Mutating a helical minibinder against a putative pre-16S rRNA nuclease

Target, a putative pre-16S rRNA nuclease from the Microgenomates group, possibly a single domain: MPVTLAFDIGLAHTGVAISYENKIAEGLTTIHTQNLDLLQQEIIDLVKRYQPDILVFGIPQKGPLPQHVGLLKNKLEATLSLPIILVNEDLSTRLATRAMIDANKGPRYRRLNNHQVAAASILQFYLDNLIE

Starting binder: SMEELLHLLFILGMLLYAFFASRANERAERGEISDEEADRAVDEAQEAYNAYMRRVRRMKREYRRNQ

Predicted complex (target, then binder):
Amino acid sequence: MPVTLAFDIGLAHTGVAISYENKIAEGLTTIHTQNLDLLQQEIIDLVKRYQPDILVFGIPQKGPLPQHVGLLKNKLEATLSLPIILVNEDLSTRLATRAMIDANKGPRYRRLNNHQVAAASILQFYLDNLIE
Amino acid sequence: SMEELLHLLFILGMLLYAFFASRANERAERGEISDEEADRAVDEAQEAYNAYMRRVRRMKREYRRNQ
């Protein structure tokens, strides 16, 4: 059963989400750094811990982030030998995925932050567009 | 078009899951059911959602194969 990690890479925060193939995407953690080298190391540590089969990156919309994501992808593919898939969600899918993630906040998950929600939205879009 | 219909089916499934999961969690928050009962209800909604989405993905695959 494949394990997938997804990342919503921002300037100071990177949201992380996880899914097993048969489950809805869930927020996992948030990485707090502006340093691309530290971000790379944090992603490598998560890969070691969770042993994913695929990484998913959302395509950012602001400033130098698209170029930074490209550089990070190239470095990580060389280091990890894992596929890294870039995802660009449409608006309707993003809004519906956010509703699903917000609804999955039971009494035990009352404080998901926006960065984890965004990462889970990206991951859910990827999962829902897979061809089986 | 069929592509638009299949996209709407994906969106519908997602919204129905959100509705049932939210309802279960709200009832637990109000004390009408236990946290354990809410978790079971959300698990059931997730299983139904997964089954529904497998069917929608299968229809999408069949449509694309015939193009």

The site spans two helical stretches of the target, around Ala96 to Asn104 and Gln124 to Leu130, and nearby loops, including one bearing Lys23 and Ile24. The binder's first helix lies along the former stretch, and its second faces the latter. All structures and binding effects here are computed, not measured, and may be mistaken.

Round 1 makes I11F/Q46D in the starting binder. Ile11 packs against target Ser92, Thr93 and Ala96, and Gln46 against target Lys23 and Ile24. Predicted binding is reduced, and the model cannot place the variant reliably. The ring may crowd a shallow surface, or the short, charged aspartate may cover Ile24 poorly.

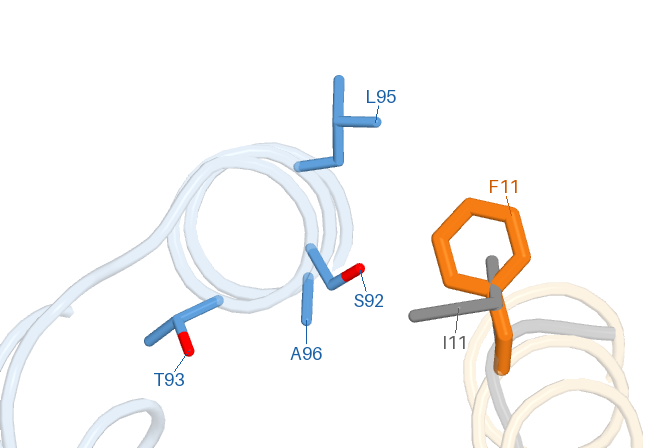
I11F beside target Ser92, Thr93, Leu95 and Ala96, with the old side chain gray, the new one orange and target residues blue. These views use one predicted model apiece and draw its polar contacts as dashes; the text goes by what most predictions agree on, which may be fewer bonds.

Round 2 tries H7N/R54N. Binder His7 hydrogen-bonds to target Asp90 and Ser92, while Arg54 has no lasting contact. This variant is less likely to bind, by the model, and its position is uncertain. Asparagine may not reproduce histidine's bonds, and it is also a weak helix former at either position.

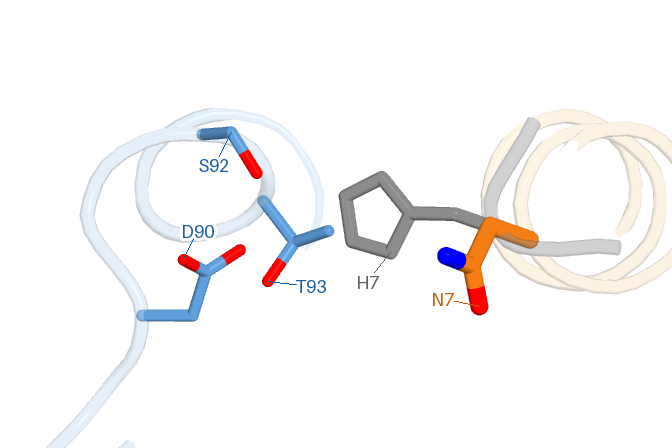
H7N near target Asp90, Ser92 and Thr93.

Round 3 brings S22F/R57Y. Binder Ser22 grazes target Ala103, and Arg57 forms a salt bridge with target Asp128. Predicted binding is essentially unchanged. Phe22 packs on Ala103 and Tyr57 hydrogen-bonds to the backbone of target Asn22, but the salt bridge goes, as does binder Phe10's packing on Asp128. Gains and losses may cancel.

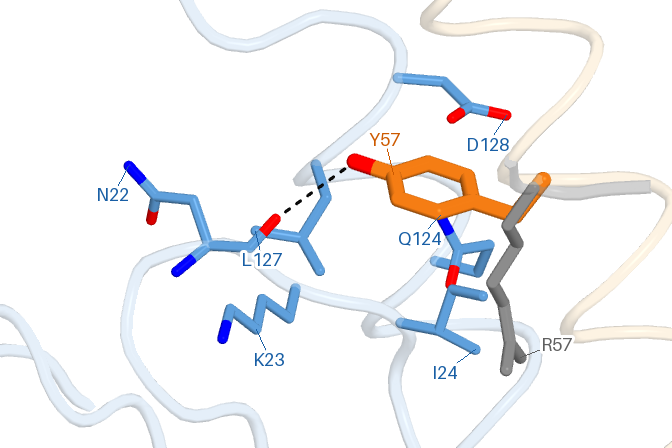
R57Y near target Asn22, Lys23, Ile24 and Asp128, with the old binder laid onto the new pose.

Round 4 tests Y49Q/R54S. Binder Tyr49 rests on target Ile24 and Met100 and hydrogen-bonds to Asp128; Arg54 makes no consistent contact. Predicted binding is reduced, with no dependable pose. Glutamine probably cannot replace a ring that covers nonpolar side chains while presenting a hydroxyl, though serine may also weaken the helix.

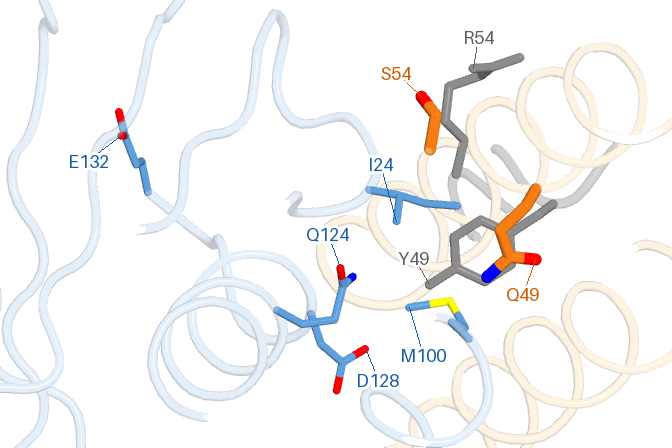
Y49Q/R54S with target Ile24, Met100, Gln124, Asp128 and Glu132.

Round 5 introduces F10V/Q46F. Binder Phe10 lies against target Asp128, and Gln46 against target Lys23 and Ile24. Predicted binding is improved, and this becomes the running best. Val10 makes no stable contact and Phe46 only brushes target Met100, so the contacts do not explain the gain.

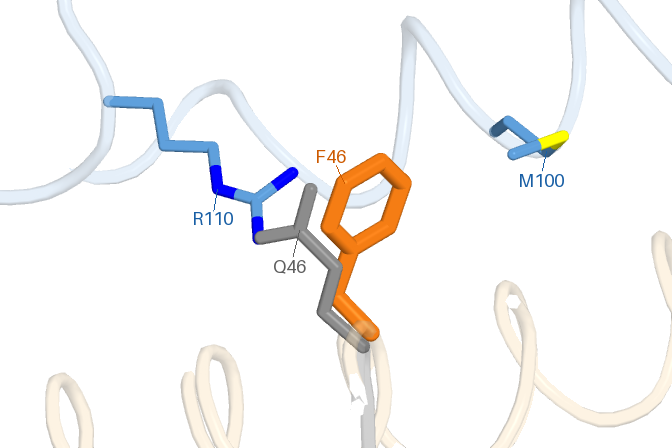
Q46F near target Met100 and Arg110, with the old binder laid onto the new pose.

Round 6 adds Y17I/R64Q to that design. Binder Tyr17 packs on target Met100 and hydrogen-bonds to Asn104, while Arg64 skims target Asp128, Asn129 and Leu130. The variant is much less likely to bind, by the model, and cannot be positioned with confidence. Isoleucine has neither the ring nor the hydroxyl, making it the likelier cause.

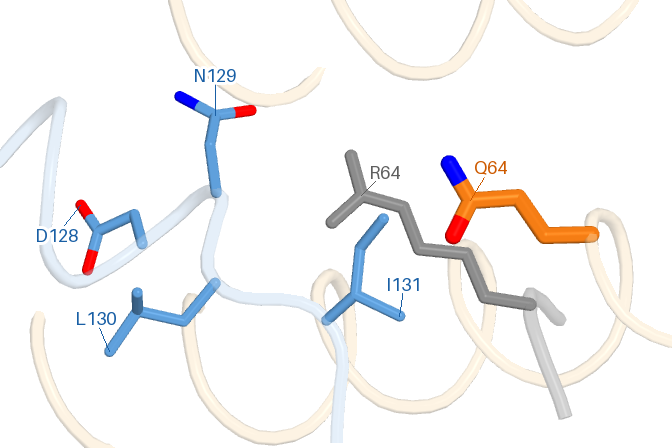
R64Q near target Asp128, Asn129, Leu130 and Ile131.

Round 7 makes N25E/K60L. Binder Asn25 hydrogen-bonds to the backbone of target Ala103, and Lys60 lightly touches target Asp128 and Asn129. Predicted binding is sharply reduced, and no reliable pose emerges. Glutamate cannot donate a hydrogen bond to a backbone carbonyl, and leucine removes a positive charge near Asp128. Either could matter.

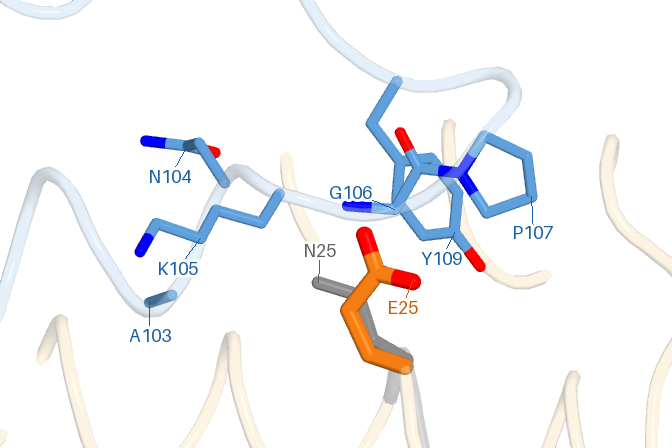
N25E near target Ala103, Asn104, Gly106 and Pro107, with the variant laid onto the earlier pose.

Round 8 tries M14K/A21V. Binder Met14 lies across target Ala96, Thr97 and Met100, and Ala21 just reaches target Ala103. The model finds this variant more likely to bind, and both mutations are carried forward. Lys14 keeps methionine's packing while adding a hydrogen bond to Thr97 and a salt bridge with Asp128. Val21 packs on Ala103. The pose shifts, bringing binder Tyr17 onto target Ile24 and Phe46 onto target Lys23 and Ile24, while Arg57 loses its bridge to Asp128. Lysine plausibly fits because its carbon chain covers the nonpolar patch and its amine reaches polar partners.

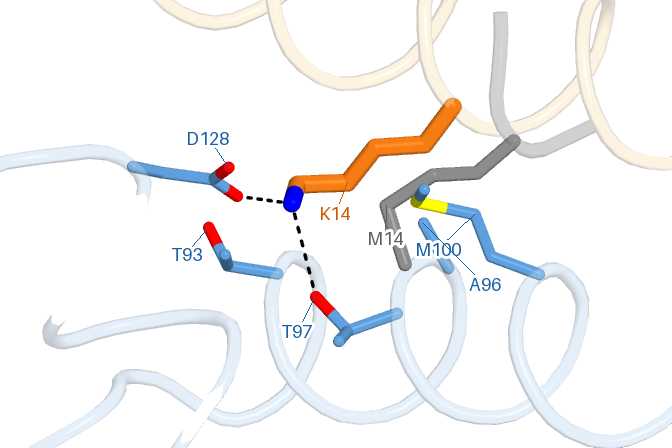
M14K among target Thr93, Ala96, Thr97, Met100 and Asp128.

Round 9 tests K14L/R58G. Binder Lys14 has the packing, hydrogen bond and salt bridge just described, and Arg58 has no regular partner on the target. Predicted binding is greatly reduced, leaving the placement uncertain. Leucine can make neither polar bond, but glycine also tends to destabilize helices, so the cause is unresolved.

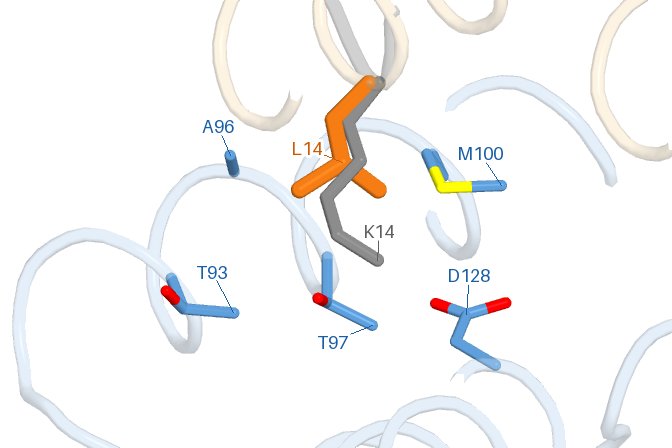
K14L near target Ala96, Thr97, Met100 and Asp128, with the variant laid onto the earlier pose.

Round 10 brings A18M/A38M. Binder Ala18 sits against target Ala99, and Ala38 grazes target Arg108. By the model, the variant is far less likely to bind, and it has no trustworthy pose. Where two alanines meet, the helices run close together, and there may be no room for methionine.

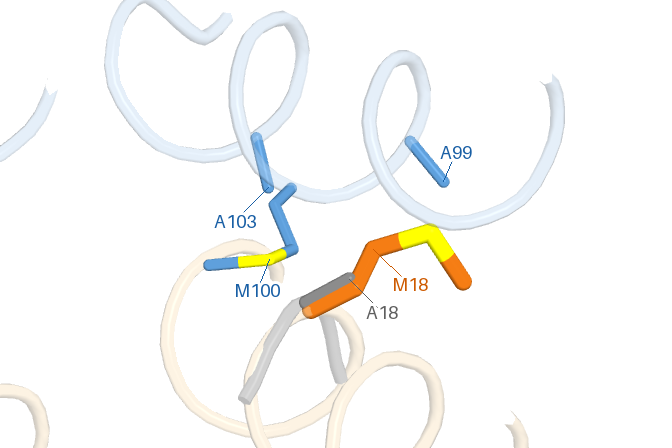
A18M facing target Ala99, Met100 and Ala103, with the variant laid onto the earlier pose.

Round 11 introduces Y17F/R61L. Binder Tyr17 packs on target Ile24 and Met100 and hydrogen-bonds to Asn104, while Arg61 pairs with target Glu132. Predicted binding is strongly reduced. Phe17 keeps only Met100, Leu61 loses touch, and the pose shifts. Binder Lys14 gives up Thr97 packing and the Asp128 bridge, and Phe46 leaves target Lys23. New contacts with target Ser121, Arg110 and Leu112 evidently do not compensate. The hydroxyl, the Glu132 bridge or both may help hold the binder in register.

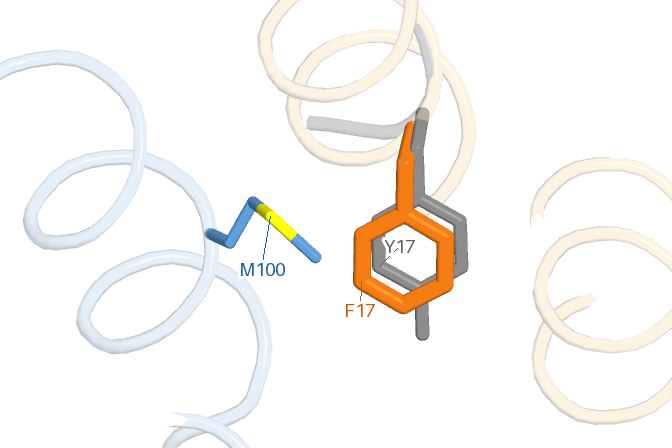
Y17F beside target Met100, with the old binder laid onto the new pose.

Round 12 makes S22L/F46Y. Binder Ser22 is in slight contact with target Ala103, and Phe46 packs on target Lys23 and Ile24. Predicted binding is greatly improved, giving a new running best. Leu22 packs on Ala103, and Tyr46 keeps the ring's contacts while hydrogen-bonding to target Gln124. Binder His7 trades its bond to Asp90 for packing on Ser92. Phenylalanine at 22 also reached Ala103 in round 3 without a net gain, which hints that the new hydroxyl matters, but neither mutation is tested alone.

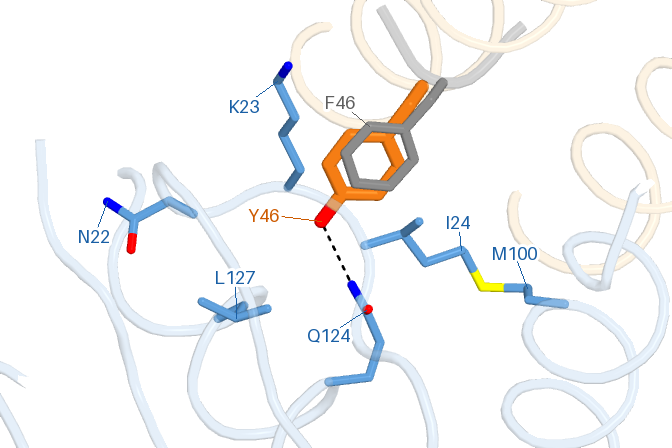
F46Y with target Lys23, Ile24, Met100 and Gln124.

Round 13 tries Y17Q/A18S. Binder Tyr17 again touches target Ile24, Met100 and Asn104, while Ala18 skims Ala99, Met100 and Ala103. The variant is much less likely to bind, by the model. Gln17 keeps Met100 and the Asn104 hydrogen bond but loses Ile24, and Ser18 touches what alanine did. Binder Val21 gains Asn104, but His7's packing on Ser92 is lost, along with Arg54's packing on target Ile131 and Arg57's bond to its backbone. Together with round 11, this suggests position 17 needs both ring and hydroxyl, although serine may contribute to the loss.

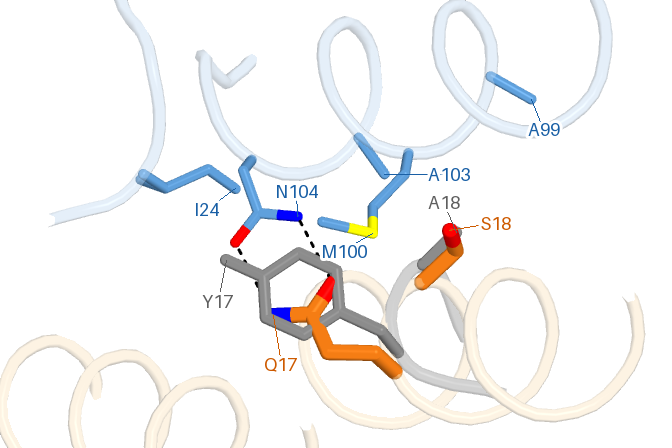
Y17Q/A18S with target Ile24, Ala99, Met100, Ala103 and Asn104.

Round 14 tests N25Q/R57V. Binder Asn25 now only brushes target Ala103, Gly106 and Pro107. Arg57 hydrogen-bonds to the backbone of target Asp128 and Ile131 and packs on Asn129 and Ile131. Predicted binding is about the same, so the running best stays. Gln25 bonds to the Ala103 backbone, Val57 keeps only Ile131, and binder Arg61 gains a bond to the Asn129 backbone. As in round 3, Arg57 seems replaceable when other contacts form.

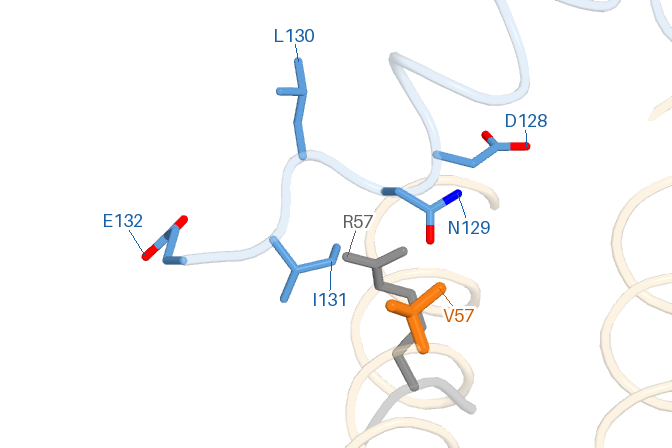
R57V near target Asp128, Asn129, Ile131 and Glu132.

Round 15 brings M2I/D35E. Binder Met2 has no persistent target contact, and Asp35 grazes target Arg108. Predicted binding is effectively unchanged. Neither new residue holds on to the target, as might be expected of conservative swaps outside the main interface.

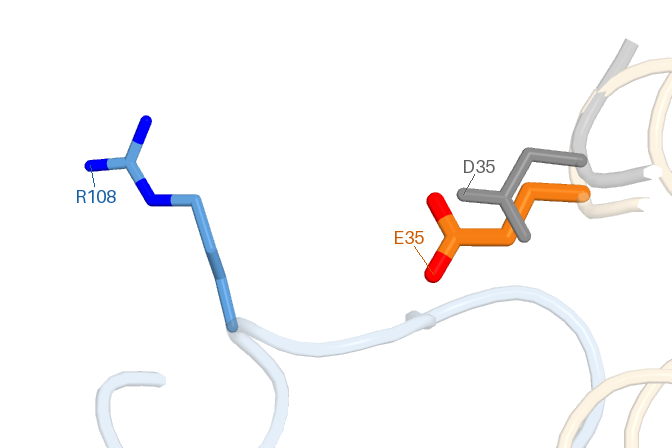
D35E near target Arg108.

Round 16 makes D35E/R40A. Binder Asp35 is at the fringe of target Arg108, and Arg40 has no stable contact. By the model, the variant is about as likely to bind as the running best. Neither new residue engages the target. Binder Arg61 loses its bridge to target Glu132, suggesting that this bridge is dispensable here and that Tyr17 mattered more in round 11.

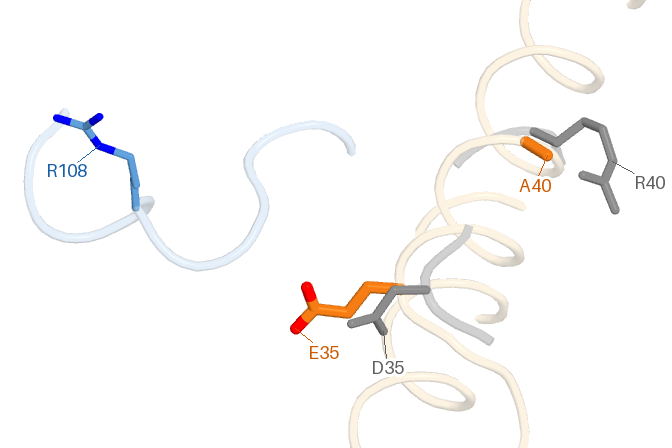
D35E/R40A with target Arg108.

Round 17 introduces K14M/Y46L. Binder Lys14 packs on target Ala96, Thr97 and Met100 and bonds to Thr97 and Asp128; Tyr46 packs on target Lys23 and Ile24 and bonds to Gln124. Predicted binding is sharply reduced. Met14 keeps the packing and adds Thr93 but makes no polar bonds, and Leu46 loses contact. As the pose shifts, binder His7 regains Asp90 and Ile11 settles on Ser92 and Thr93, but Tyr17 leaves target Ile24 and Tyr49 loses its bond to Asp128. Nonpolar bulk alone seems unable to replace this pair.

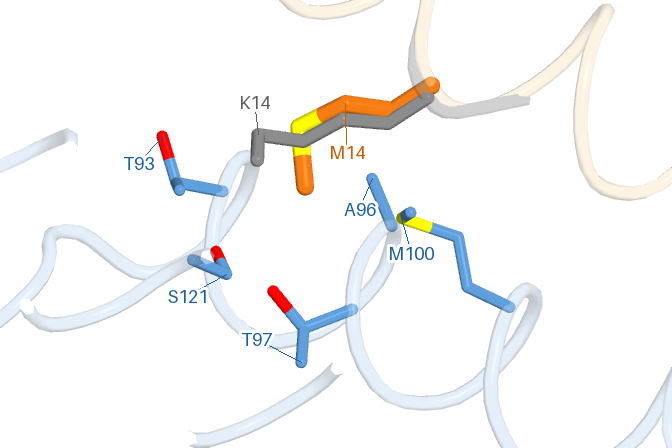
K14M near target Thr93, Ala96, Thr97, Met100 and Ser121, with the old binder laid onto the new pose.

The best design is the one from round 12, carrying F10V/M14K/A21V/S22L/Q46Y relative to the start. Its predicted binding is greatly improved over the starting binder, and its interface is modelled with confidence.

Final binder: SMEELLHLLVILGKLLYAFFVLRANERAERGEISDEEADRAVDEAYEAYNAYMRRVRRMKREYRRNQ

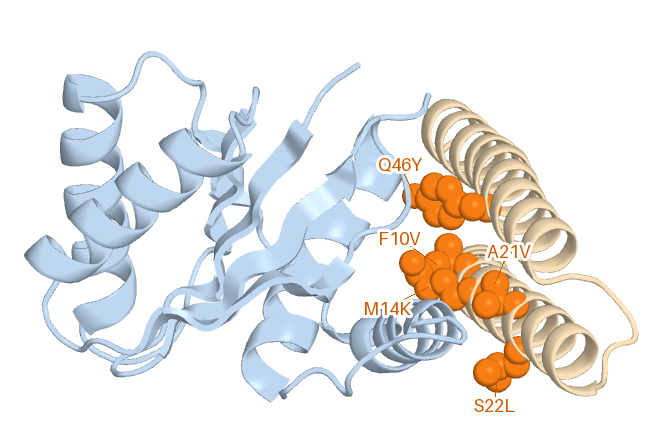
The final complex, with the target pale blue, the binder pale orange and side chains that differ from the start as orange spheres.

For this target, the predictions favor side chains that combine nonpolar packing with a polar tip, although every comparison involves paired mutations. Binder Lys14 crosses target Ala96, Thr97 and Met100 to reach Asp128. Tyrosines at binder positions 17, 46 and 49 cover target Lys23, Ile24 and Met100 between them, and hydrogen-bond to Asn104, Gln124 and Asp128 respectively.

Around this core, the model favors valine and leucine at binder positions 21 and 22 against target Ala103, alanine at 18, histidine at 7 and an amide at 25. Binder positions 2, 35, 40 and 57 tolerate the changes tried. The predictions argue against removing the ring or polar tip from the core side chains, and more tentatively against bulk at 11 or 18, an acid at 25 or 46, and weak helix formers in the second helix.